Engineer: Which surface of cyclopentanol dehydrogenase does this 82-residue minibinder cover?

The target sequence is MRLEGKVALISGGARGMGAAEAKLFSREGAKVVIADVLEAEGRQTEAEINEMGGDAIFVTLDVTKQSDWDAAISKTIEQFGKLDVIVNNAGIASRVSIEETTVEEWDRILDINSKGVFLGTKAAIIQMKSQGAGGSVINISSISGNVGQDTVAAAYNASKGAVRIFSKSAAIQYARGYKGQHDPSWADSDSHDPSRLGRR

The starting binder is SPLDVIFEAAREYYKENGEPVRLLLAEVINVPPDGEPLPVPYMVVFVVIDDDGEASVLVIPNASDEEEERRIKEFLEKNKVR

Predicted structure:
Amino acid sequence: MRLEGKVALISGGARGMGAAEAKLFSREGAKVVIADVLEAEGRQTEAEINEMGGDAIFVTLDVTKQSDWDAAISKTIEQFGKLDVIVNNAGIASRVSIEETTVEEWDRILDINSKGVFLGTKAAIIQMKSQGAGGSVINISSISGNVGQDTVAAAYNASKGAVRIFSKSAAIQYARGYKGQHDPSWADSDSHDPSRLGRR
Amino acid sequence: SPLDVIFEAAREYYKENGEPVRLLLAEVINVPPDGEPLPVPYMVVFVVIDDDGEASVLVIPNASDEEEERRIKEFLEKNKVR
């Protein structure tokens, strides 16, 4: 089994792609935390996995709320003793034109697709570093983060672009044991603060 | 690896649902164990599933931004992805 003895948390795991991931992770020997706002569907997926001889729990998780992430991690550790993998799979799509995108819809798309990934990554790294055994953070992105399109909302493209560049920066910081700038001479040579508003 | 399982799950899901979305992209951050640098701390993975259900996969470990963009562009053009 490819994931024997691994503990994985999957956001957006109650249905669709996330549920498919949860089921196959379990078939490959993983212990799975199904995290979603969809309680009924999430408990159904949990039951299906456990009836097939897997080991799964469901936790309610709004990915936009740090307290929900803290509780989900705590529950993962309580039940399975560690965290090895997180899959930041939760997201929403949109096809609303720029002029018709409300501020509220913009905020919602970025909150779920971008802030949700940030909070999930933050929670995972904190826990994995405390364990000292390493792990993997898998951020589900989209080609929409790489190119502009006329088939999706520009806010969706923006949200997935944020996931892409955030993930690259996070990987650099943790791959090299980051404790500040990797090249302080670079920062010093370009450093001037054009803002007295507390930037930095 | 967990990525291989995610791609297989995506393939099964698309096959069962007839879903027209045929591209999955994942950004992977590998967290090192205490004090041990990783040889592949970061990768981008692209999967395109053709009409026959066959997957084409591009894995880009530790590439410069210029090399990453070039390989992504070539992969998308080769697989006729918009």

Analyst: It covers an exposed strand and the helices on either side. The binder's first strand pairs with target G135 to S141, its first helix lies along target M17 to E28, and its second strand and second helix meet target R164 to A171. All structures and binding outcomes here are computed, and none comes from an assay. Each step is compared with the template, the best design so far.

Engineer: What does L3V/A26L do?

Analyst: It is predicted to improve binding. On the first strand, alanine only grazes target I138 to S141, whereas leucine packs against I138 and I140. In the first helix, valine at position 3 largely withdraws from target I138, while binder P2 gains contact there. Better coverage of the hydrophobic strand is a plausible reason, though neither mutation is isolated. Both enter the template.

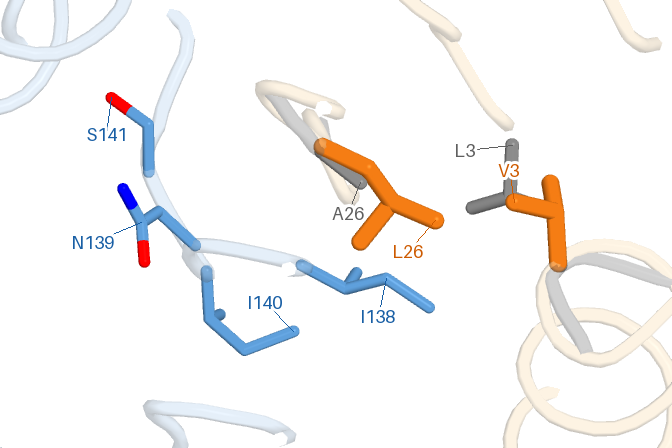
L3V/A26L beside target I138 to S141, with old side chains gray, new ones orange and target residues blue. In every panel, a dashed line is a polar contact in that particular model; the text goes by what most predictions agree on, which may be fewer bonds.

Engineer: And P37D/V44I?

Analyst: Predicted binding is about the same, so the template stays. The loop proline has no steady contact, and aspartate only brushes target G177. On the second strand, either residue at 44 scarcely reaches target R164.

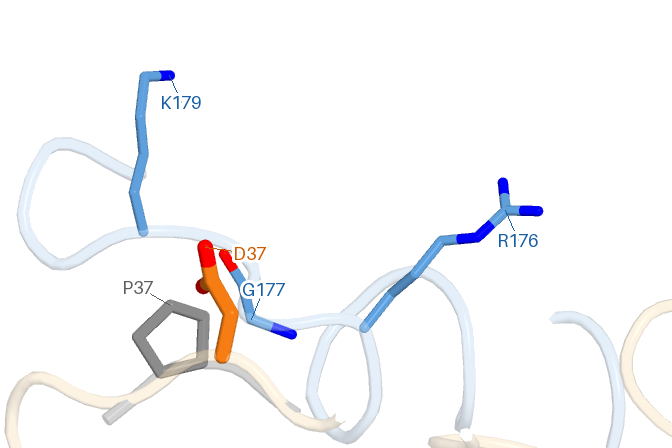
P37D near target R176, G177 and K179.

Engineer: How does L25H fare?

Analyst: The modelled interaction gets stronger, and H25 is kept. Both residues pack against target S141 and S142 from the first strand, with a backbone hydrogen bond to S141. Histidine adds hydrogen bonds to target N146 and the S142 backbone, which may suit this polar patch in this template. Other contacts move too: binder F46 shifts from target I143 to N146, and binder A63 engages target K168 as binder D65 loses its salt bridge there.

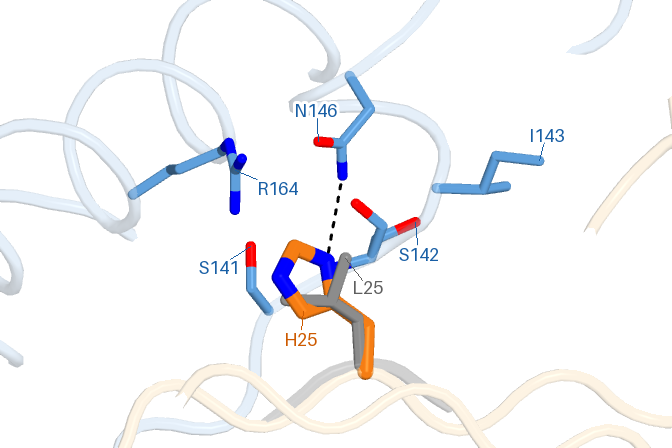
L25H among target S141, S142, I143, N146 and R164.

Engineer: What about E8G/E36N?

Analyst: It is computed to be neutral and is not carried forward. Glycine gives up most of the first helix's contact from position 8 to target L24, and loop position 36 has no steady contact either way. Binder A63 also lets go of target K168 without evident cost.

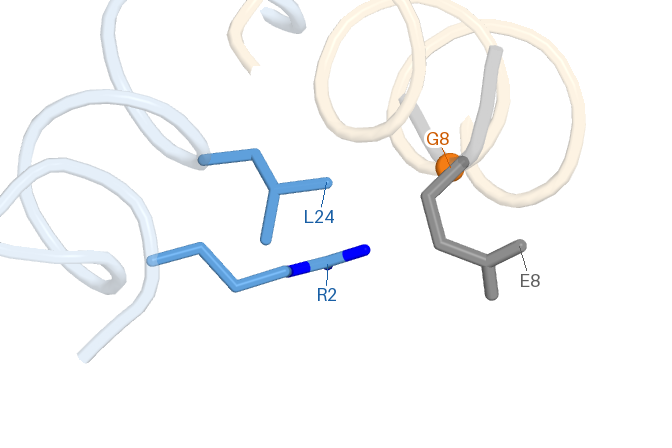
E8G beside target R2 and L24.

Engineer: What happens with Y42Q?

Analyst: That mutation is expected to hurt, so tyrosine stays. From the second strand, Y42 rests against target K168 and A171, while glutamine keeps only A171. The broad ring probably covers the lysine's hydrocarbon stem in a way a narrow, polar side chain cannot. Binder F46 and A63 lose packing as well.

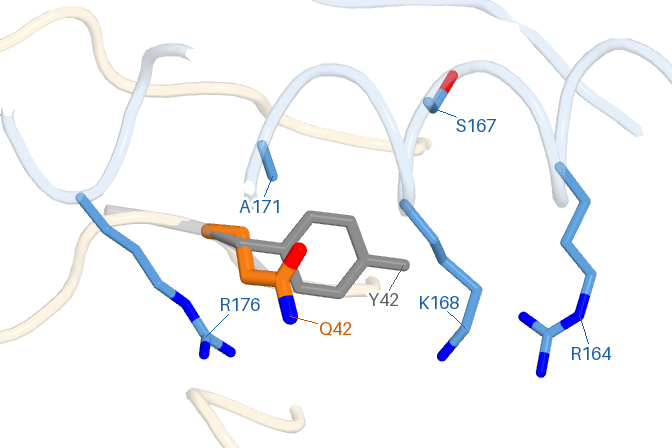
Y42Q facing target S167, K168 and A171.

Engineer: And F7I/D65G?

Analyst: This step is predicted to boost binding, and both mutations join the template. Neither helix position 7 nor loop position 65 touches the target steadily, before or after, so the effect seems indirect. Binder Y42 gains packing with target S167 and a hydrogen bond to K168, binder F46 returns from target N146 to I143, and binder A63 loses some packing. The contacts do not reveal which mutation is responsible.

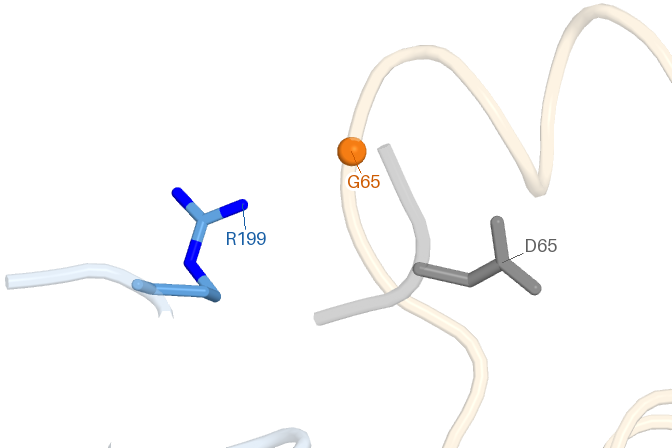
D65G near target R199, with the old binder laid onto the new pose.

Engineer: What comes of E27D/D34T?

Analyst: Little changes in predicted binding, and the template stands. Although the pose shifts, the shorter acid on the first strand keeps its backbone bond to target N139 and its packing with R164 and S167. Threonine in the loop loses packing with target G132 but retains the backbone bond. Main-chain pairing may explain the tolerance.

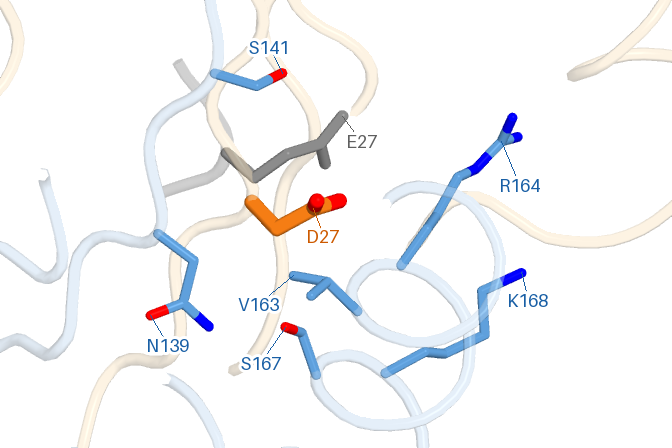
E27D among target N139, R164 and S167.

Engineer: How about P32I?

Analyst: It is predicted to impair binding, so proline remains. In the loop after the first strand, P32 sits against target Y174. Isoleucine instead makes a backbone bond to Y174 and packs against target A175, while binder Y42 loses target S167. Proline's fit against the aromatic residue, or its rigidity, may be worth more than the added bond.

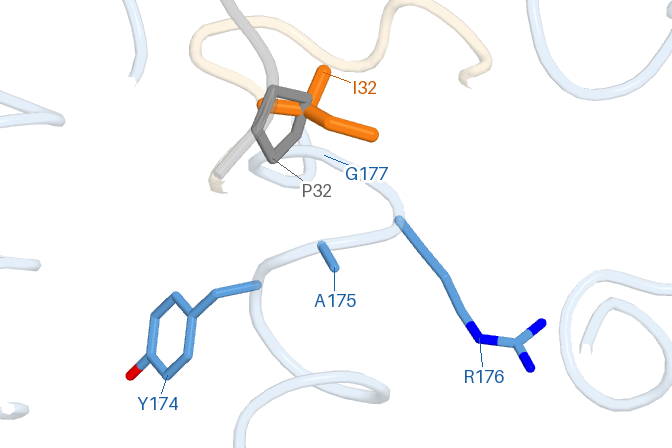
P32I beside target Y174 to G177.

Engineer: And N30R?

Analyst: The modelled interaction holds level, and the mutation is left out. Asparagine on the first strand hydrogen-bonds to target S136, whereas arginine only skims G135 and S136. That bond appears dispensable.

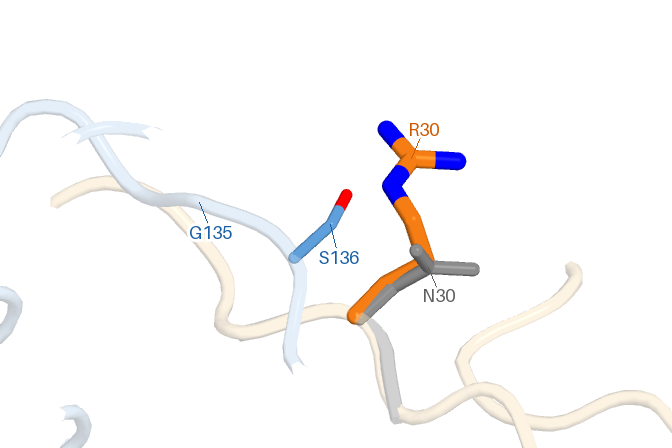
N30R next to target G135 and S136.

Engineer: What does S64D do?

Analyst: It is expected to make little difference, so serine stays. This loop position goes from no steady contact to a glancing one with target K168, without forming a salt bridge. Binder F46 loses its contact with target I143.

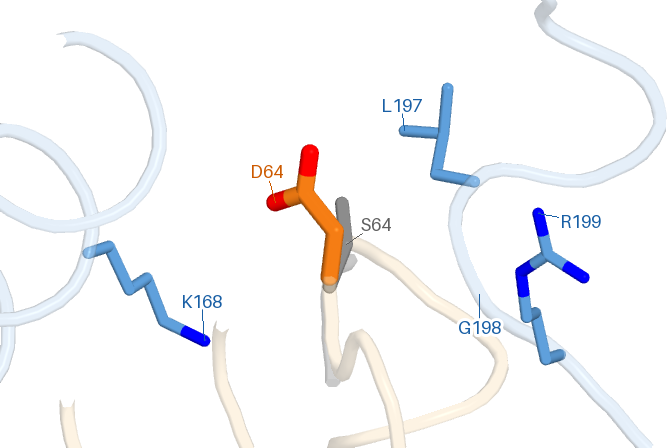
S64D near target K168 and L197 to R199.

Engineer: What about P32L/A63Y?

Analyst: The pair is computed to be strongly unfavorable and is dropped. Like isoleucine, leucine trades the packing against target Y174 for a backbone bond, this time leaning on target R176. In the other loop, A63's backbone bond to target K168 gives way to tyrosine packing and hydrogen bonds at target A171 and I172. The larger residues may seat both loops less well despite their new contacts, but this step cannot separate their effects.

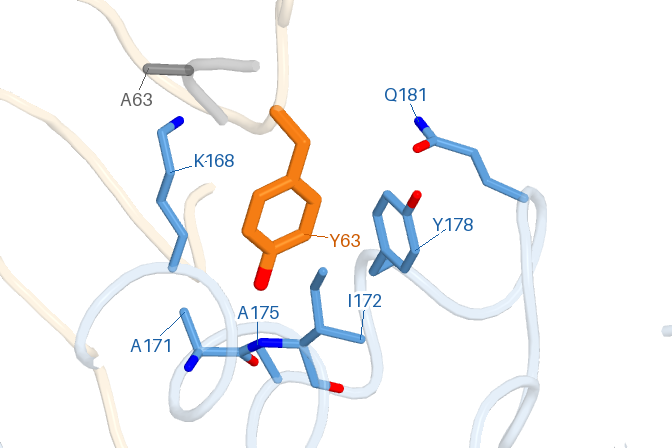
A63Y near target K168, A171 and I172, with the old binder laid onto the new pose.

Engineer: And A10L/F46W?

Analyst: Predicted binding is essentially unchanged, and neither is kept. Leucine in the first helix meets target M17 just as alanine does. Tryptophan on the second strand retains target I143 and adds N146. There seems to be room for bulk here, but no reward for it.

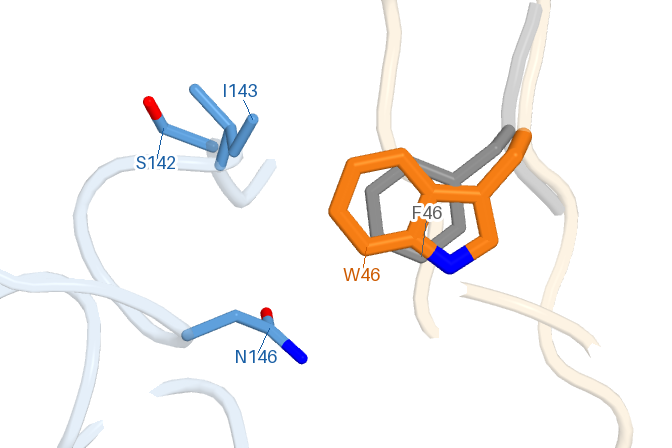
F46W beside target S142, I143 and N146.

Engineer: How does A63Y fare alone?

Analyst: It is predicted to diminish binding, so alanine remains. Tyrosine packs against target I172 and loses the backbone bond to K168. Binder Y42 also loses its hydrogen bond to that lysine, and binder F46 leaves target I143. Each loss is tolerated in another step, so their combination, or the bulk itself, may be the trouble. The larger drop with P32L/A63Y suggests that leucine adds its own cost.

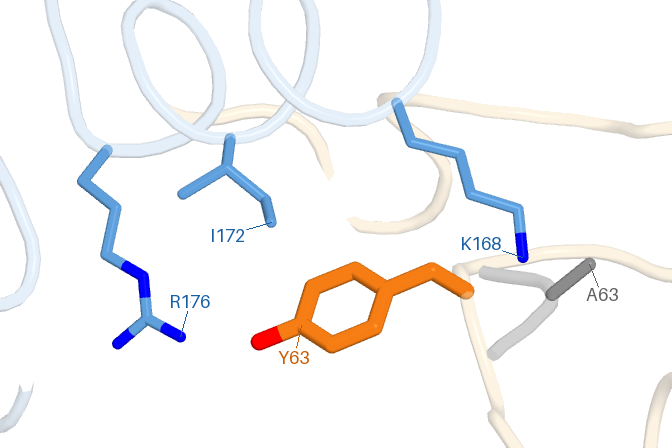
A63Y with target K168, I172 and R176.

Engineer: What happens with D4W/H25L?

Analyst: The modelled interaction is about as strong as before, and the template is retained. Either residue at helix position 4 only grazes target R2. Leucine loses the hydrogen bond to target S142 but keeps the strand pairing and adds packing with target R164, which gains a salt bridge from binder E27. These gains may compensate, and histidine's bond to target N146 is already absent in this template. Its earlier advantage seems to depend on context.

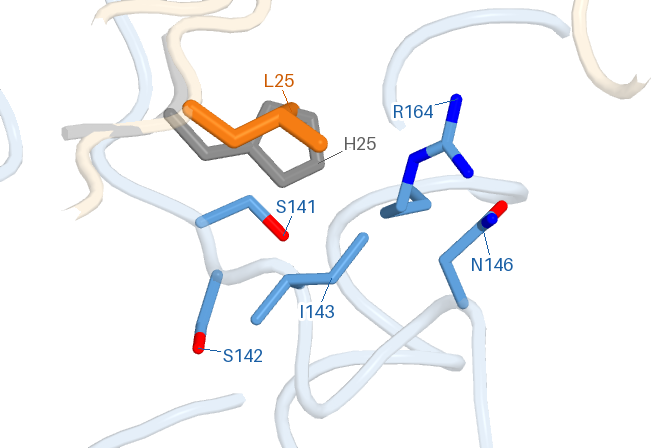
H25L among target S141, S142, N146 and R164.

Engineer: And P2F/N30S?

Analyst: It is computed to be neutral and is not adopted. At the start of the first helix, phenylalanine keeps target L3, F25 and V85, exchanging I138 for K6 and S136. Serine at 30 loses the hydrogen bond to target S136, again with no apparent penalty.

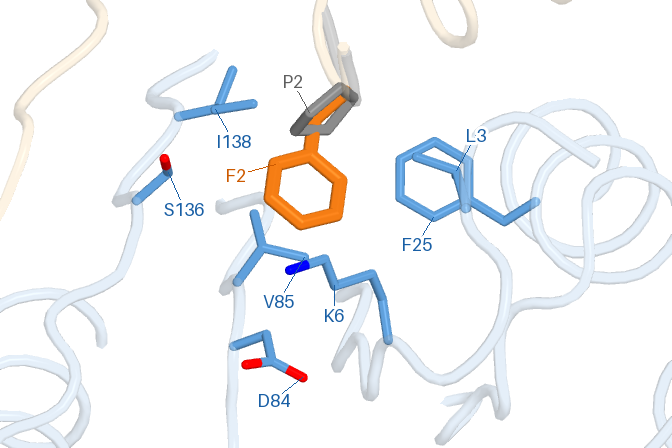
P2F among target L3, K6, F25, V85, S136 and I138.

Engineer: What about V5M/P37V?

Analyst: It is expected neither to help nor to hurt, leaving the template as it is. Methionine in the first helix keeps target R2, L3, F25 and E28 but loses L24, and binder E8 loses its salt bridge to target R2. Loop position 37 remains at the fringe, near target A175.

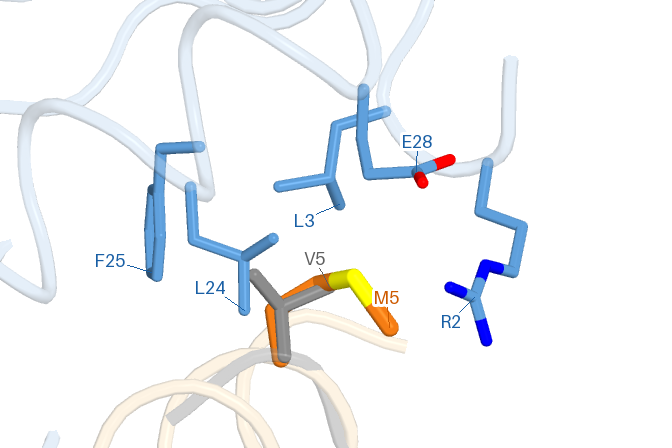
V5M against target R2, L3, L24, F25 and E28.

Engineer: Which design is best overall?

Analyst: The one carrying L3V/F7I/L25H/A26L/D65G. Its modelled interaction is far stronger than that of the starting binder, and its interface is predicted with confidence.

Its sequence is SPVDVIIEAAREYYKENGEPVRLLHLEVINVPPDGEPLPVPYMVVFVVIDDDGEASVLVIPNASGEEEERRIKEFLEKNKVR

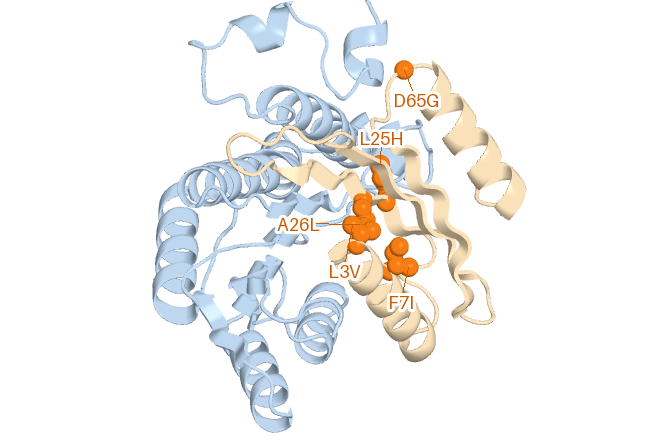
The whole final complex, with the target pale blue, the binder pale orange and side chains that differ from the start as orange spheres.

Engineer: What does this target want from a binder?

Analyst: The predictions favor a strand whose backbone at positions 25, 27, 29 and 31 pairs with target S141, N139, V137 and G135, with hydrophobic L26 and V28 covering target I138. Histidine suits position 25, though leucine can serve in some settings. On one side, nonpolar binder residues 2, 5 and 6 cover the patch around target F25, and binder Y13 lies over target M17. On the other, they favor an aromatic Y42 against target K168 and A171, while binder E68 and E69 offer acidic partners to the basic patch of target R164 and K168.

In the loops, the predictions favor proline at 32 against target Y174 and a small alanine at 63. Binder I7 and G65 are favored as a pair, without direct contact. They argue against isoleucine or leucine at 32, glutamine at 42 and tyrosine at 63, and show no gain from added bulk or charge at the edge of the interface.